The target is a YCII-related domain-containing protein. The site in play is a largely helical surface, rich in methionine and edged with acidic side chains, and it faces a 63-residue minibinder whose two helices are joined by a loop.

Target sequence: MTKFIVIYYMPAAVVAQMQSMTPEQMQAGMEPWMKWAEECGDGLVDMGTPLSNGQNVSASGSTPSKREVTGFSILQAEDMAAAQAMLTGHPHFGYGEGCEIEVHESMPMSM

Starting binder: SLFSGLSRQELFFIAFDAAGAYYRALREQAKENGRDRLSEEEFEELIAEIGEMIRAVFAALDQ

The predicted pose of the binder on its target:
Amino acid sequence: MTKFIVIYYMPAAVVAQMQSMTPEQMQAGMEPWMKWAEECGDGLVDMGTPLSNGQNVSASGSTPSKREVTGFSILQAEDMAAAQAMLTGHPHFGYGEGCEIEVHESMPMSM
Amino acid sequence: SLFSGLSRQELFFIAFDAAGAYYRALREQAKENGRDRLSEEEFEELIAEIGEMIRAVFAALDQ
Repeated sequence: MTKFIVIYYMPAAVVAQMQSMTPEQMQAGMEPWMKWAEECGDGLVDMGTPLSNGQNVSASGSTPSKREVTGFSILQAEDMAAAQAMLTGHPHFGYGEGCEIEVHESMPMSM
Repeated sequence: SLFSGLSRQELFFIAFDAAGAYYRALREQAKENGRDRLSEEEFEELIAEIGEMIRAVFAALDQ
């Protein structure tokens, strides 16, 4: 079993749409996430948290990130194909145009 | 109010994080009782409790 870092992207236009959400709409947006978590079972190592205020840090200083990262999760799966299968039909894709997921395989130290 | 100055998106993220914490606690308890999953009834109760929490936050903003 290998860990996978899952990064959620949500365009600013989609974030702006969330400003008009009713309580009922917020609940409806969360229910599929909880169903997804149940489907993952123990393969969901960390559901993660929302992320905000991203910074791009370099040798010359820091600037606000232009990457529209809004959250993360950590999965455990046999390989990348299995991790991708766990993300098929993920509720994040349903929030609006341009909502995407990036997944990276964790490379444990071999020695 | 406690949530003064927060956007709806920020409220969604806060509520989502709290919902995740509730879910993890319920799942851990189910595992202690020999189950791998919440029952359908437990899951529906979780969703209802999430809804109550969200509505309480909005009520606090409405002053």

All structures and binding outcomes here are predictions, with no affinity measurements behind them. Each variant is made from, and compared with, the parent sequence, meaning the best design so far.

We begin with F12V. The binder's F12, in helix 1, lies among the target's M18, M21, M26 and M30. With this mutation, the complex is predicted to form about as readily, and the parent stays. Valine keeps only M26, though new contacts from the binder's Q9 and F13 may compensate.

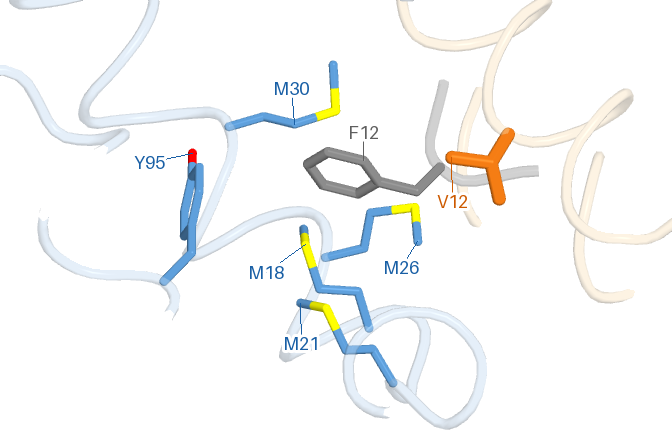
F12V beside the target's M18, M21, M26, M30 and Y95, with the old side chain gray, the new one orange and target residues blue. Here and below, any dashes link polar atoms that lie close in one sampled model; the discussion ignores those that don't recur across predictions.

S7T changes a loop serine that just grazes the target's Q19. The binder ends up with about the same predicted affinity, and the mutation is dropped. Threonine is equally peripheral, so its extra methyl probably has little to do.

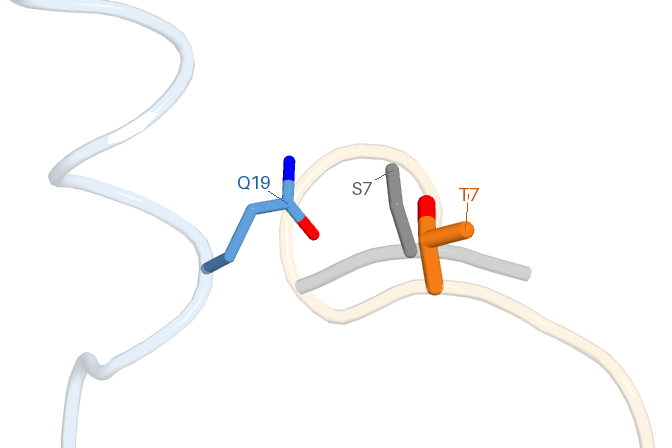
S7T next to the target's Q19.

A19E replaces a helix 1 alanine in faint contact with the target's M34. This variant is predicted to bind far worse than the parent. Glutamate hardly touches M34 either, so contacts explain little, but a charge may be costly in such greasy surroundings.

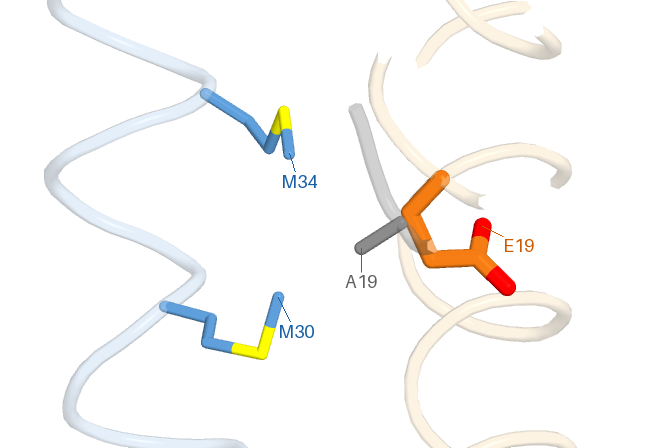
A19E with the target's M30 and M34.

In the binder's connecting loop, R37H alters an arginine that rests on the target's E38 and hydrogen-bonds to its backbone. The modelled complex forms about as readily, so the parent stands. Histidine makes the same contacts, suggesting that arginine's charge is dispensable here.

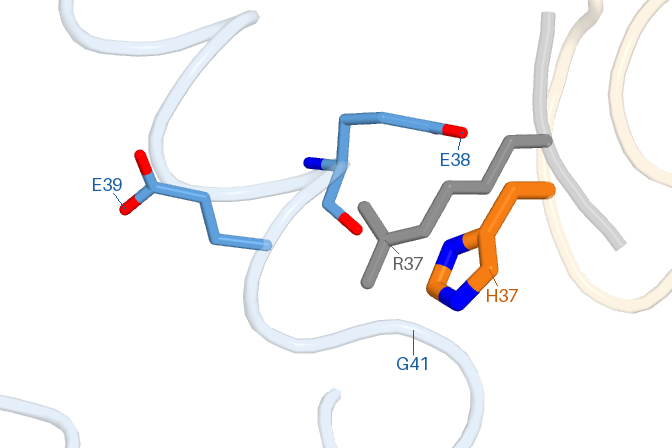
R37H near the target's E38, E39 and G41.

Q9S/F13W/F43Y spans both helices. On the target, the original Q9 touches V15 and M18, F13 touches P50 and T70, and F43 meets M34, K35 and E38. Predicted binding ends up worse. Serine hydrogen-bonds to Q19, tryptophan reaches M18 and P50, and tyrosine bonds to the K35 backbone. Lost packing against V15, T70 and E38 may outweigh these gains, but no single mutation can be blamed.

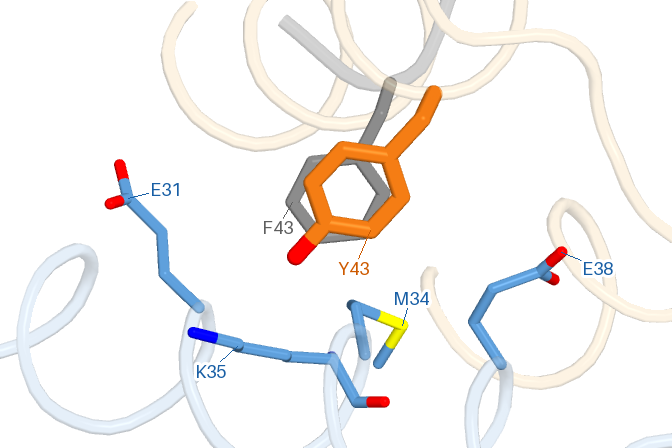
F43Y with the target's E31, M34, K35 and E38.

R27G removes a helix 1 arginine that forms salt bridges with the target's E38 and D42 and leans on G41. The variant is a worse binder in the prediction. Glycine makes no lasting contact, so the likely cost is the lost charge pairing, perhaps along with a floppier helix.

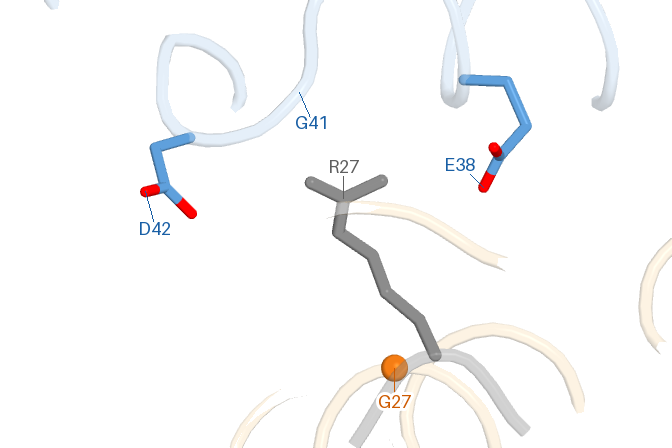
R27G opposite the target's E38, G41 and D42.

Next comes R8L/F13R/G51P. The binder's R8 touches the target's M26 and hydrogen-bonds with Q19 and M21, F13 sits on P50 and T70, and G51 skims Q27. The complex is expected to form about as readily, and none of these is kept. Leucine lies along the target's Q19 to M21, arginine retains P50, and proline meets Q27. Gains and losses may cancel.

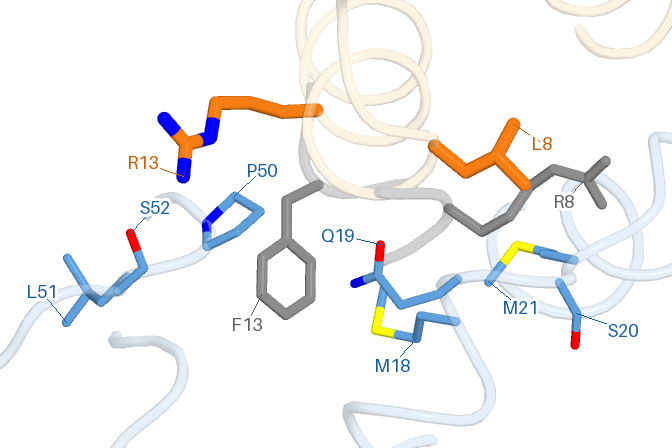
R8L and F13R with the target's M18 to M21 and P50 to S52.

A15L enlarges a helix 1 alanine that sits against the target's M30. The binder ends up with better predicted binding, and this becomes the parent sequence. Leucine only brushes M26 and M30, while the binder's F12 gains contact with the target's G29. The contacts leave the cause uncertain; leucine may help settle its neighbors against the methionines.

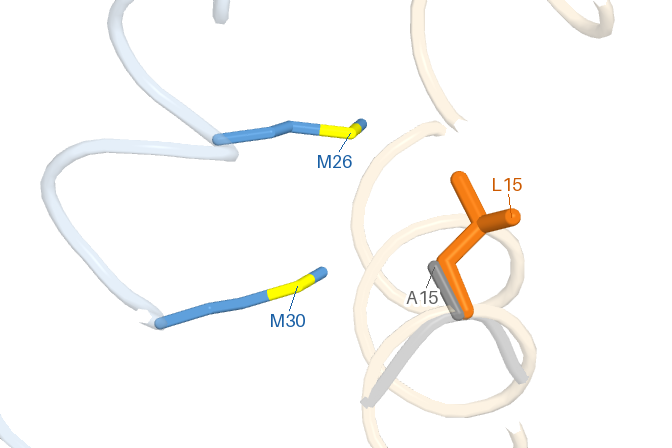
A15L beside the target's M26 and M30.

I47F changes a helix 2 isoleucine that touches the target's E31 and bonds to Q27 through its own backbone. This variant is predicted to be as good a binder as the parent, which stays. The ring keeps both contacts and adds M34 and K35, so more contact does not automatically pay.

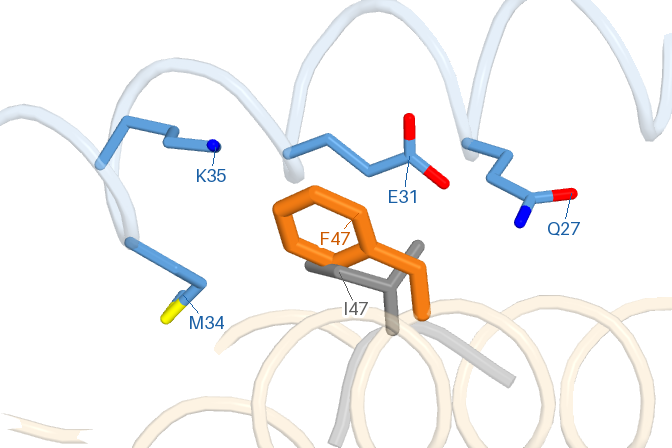
I47F with the target's Q27, E31, M34 and K35.

F12Y adds a hydroxyl to the ring now surrounded by the target's M18, M21, M26, G29, M30 and Y95. The complex is predicted to form more readily, and Y12 joins L15 in the parent sequence. Tyrosine keeps all that packing and hydrogen-bonds to Y95 and the G29 backbone. Since valine was roughly neutral here earlier, the gain probably comes from these polar partners more than from bulk.

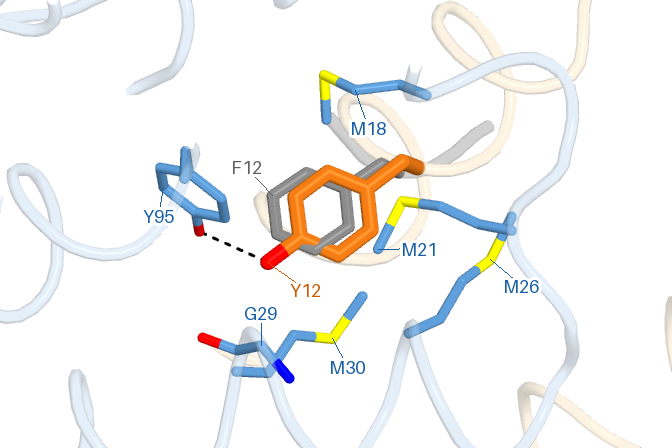
F12Y among the target's M18, M21, M26, G29, M30 and Y95.

In G20K/Y23L/I47F, the old G20 lies lightly against the target's M34 and M47. Y23 covers M34, A37 and E38, hydrogen-bonding to the last, and I47 meets Q27, E31 and M34. Predicted binding ends up about the same, leaving the parent unchanged. Lysine reaches the target's M47 and G48 backbone, leucine keeps only M34, and phenylalanine holds Q27 and E31. The lysine's gains could be masking a loss at position 23.

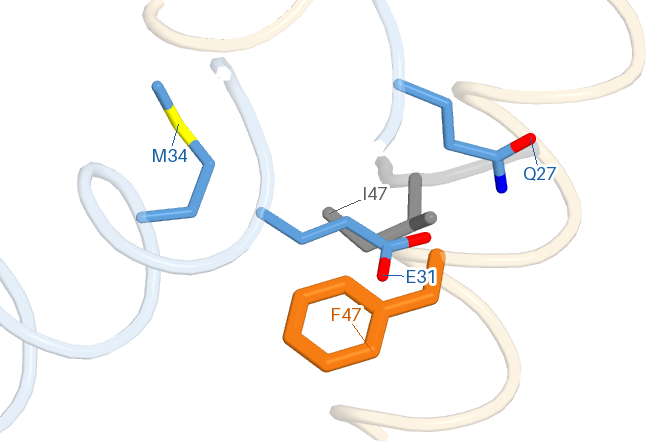
I47F near the target's Q27, E31 and M34.

L15W/F43K/L46F alters three hydrophobic residues: L15 at the fringe of the target's M26 and M30, F43 on M34, K35 and E38, and L46 on M34. The variant is a far worse binder by prediction. Tryptophan meets M26 and Q27, lysine forms a salt bridge with E38, and phenylalanine covers M30 and M34. Meanwhile, the binder's Y12 loses its hydrogen bond to G29 and Y23 its bond to E38, hinting that the larger rings disturb the fit.

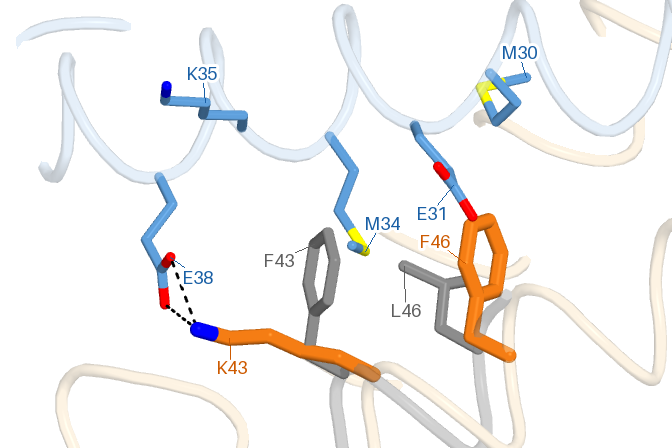
F43K and L46F with the target's M30, E31, M34, K35 and E38.

F43M alone swaps the helix 2 ring lying on the target's M34, K35 and E38 for a flexible chain. The computed complex forms about as readily, and the parent is retained. Methionine gives up M34 but keeps K35 and E38, whose aliphatic stems apparently need no aromatic partner.

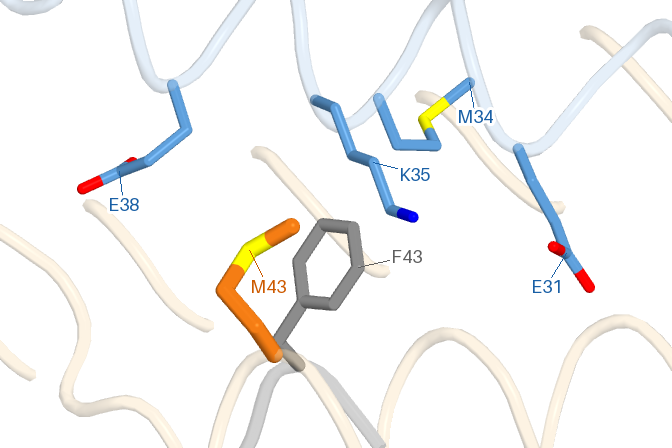
F43M beside the target's E31, M34, K35 and E38.

Q9L/F43M/I47F combines a change at Q9, which touches the target's V15 and M18, with changes at F43 (on M34, K35 and E38) and I47 (on Q27, E31 and M34). The binder ends up with better predicted affinity, and all three enter the parent sequence. Leucine nestles against M18 and Q19, with a backbone hydrogen bond to Q19. Methionine covers K35 and E38, and phenylalanine covers E31 and K35 while keeping the backbone bond to Q27. F43M and I47F were each neutral alone, but Q9L is untested alone, so either leucine or the combination could be responsible.

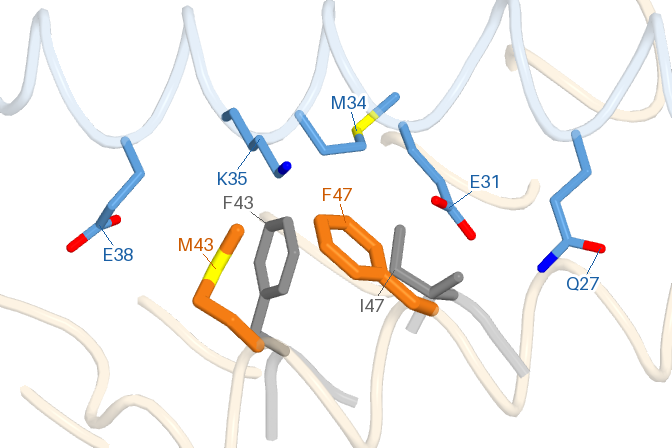
I47F and F43M with the target's Q27, E31, M34, K35 and E38.

G20K by itself replaces a helix 1 glycine that hardly reaches the target's M34. The variant is predicted to bind as well as the parent and is not adopted. Lysine again finds the target's M47 and G48 backbone, but the binder's L9 loses its bond to Q19, possibly offsetting the gain.

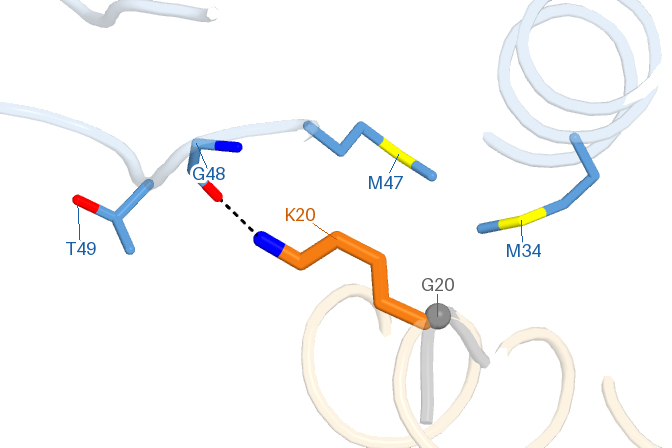
G20K near the target's M34, M47, G48 and T49.

L15W now comes alone, replacing a leucine that rests on the target's M30. The complex is predicted to form far less readily. Tryptophan touches M26 and M30, but the binder's R8 loses packing against S20 and M21, and L9 loses its bond to Q19. Where leucine improved on alanine, tryptophan is probably too large and displaces the start of helix 1. It may also account for much of the earlier drop with L15W/F43K/L46F.

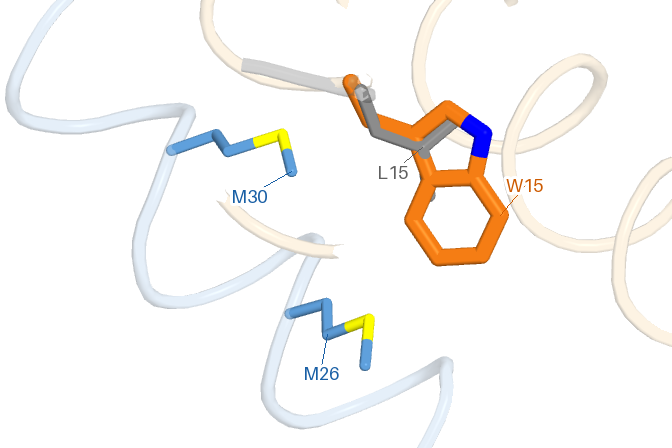
L15W against the target's M26 and M30.

G20K/A48R/E49F changes the glycine near the target's M34 and two helix 2 residues with no persistent target contact. Predicted binding ends up about as before, so the parent stays. Lysine reaches the target's M47 and G48 once more, while the new arginine and phenylalanine stay off the interface, which likely explains why they add little.

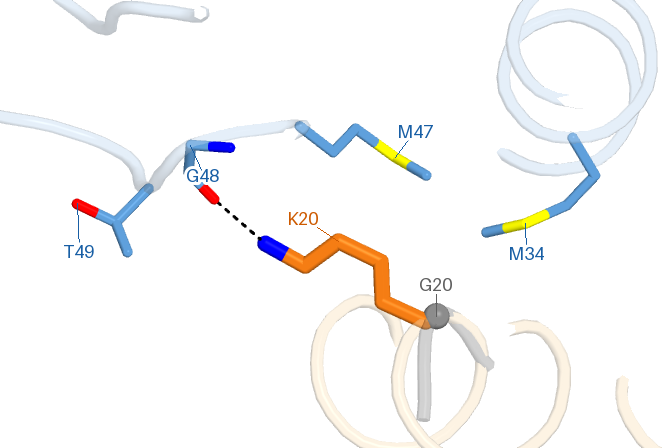
G20K with the target's M34, M47, G48 and T49.

The best design overall carries Q9L/F12Y/A15L/F43M/I47F. It is predicted to bind far better than the starting design, and its interface is modelled with confidence.

Final binder: SLFSGLSRLELYFILFDAAGAYYRALREQAKENGRDRLSEEEMEELFAEIGEMIRAVFAALDQ

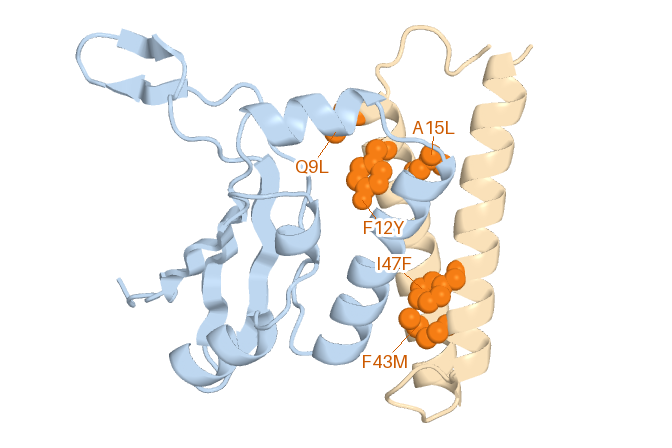
The final complex, with the target pale blue, the binder pale orange and side chains that differ from the start as orange spheres.

For this target, the predictions favor a hydrophobic face over the methionines, supplied by the binder's F16, L46, I50, I54 and F58, although none of these was varied alone. The clearest preferences are tyrosine at binder position 12, hydrogen-bonding to the target's G29 and Y95, and a medium-sized leucine at position 15 beside M30. Leucine at 9, methionine at 43 and phenylalanine at 47 are favored as a set.

At the acidic edge, the models favor keeping the binder's R27 paired with the target's E38 and D42, where the binder's K31 and Y23 add further polar contacts. They disfavor glycine at 27, glutamate at 19 and tryptophan at 15. The changes tried at binder positions 7, 20, 37, 48 and 49 bring little predicted benefit, even when they add contacts.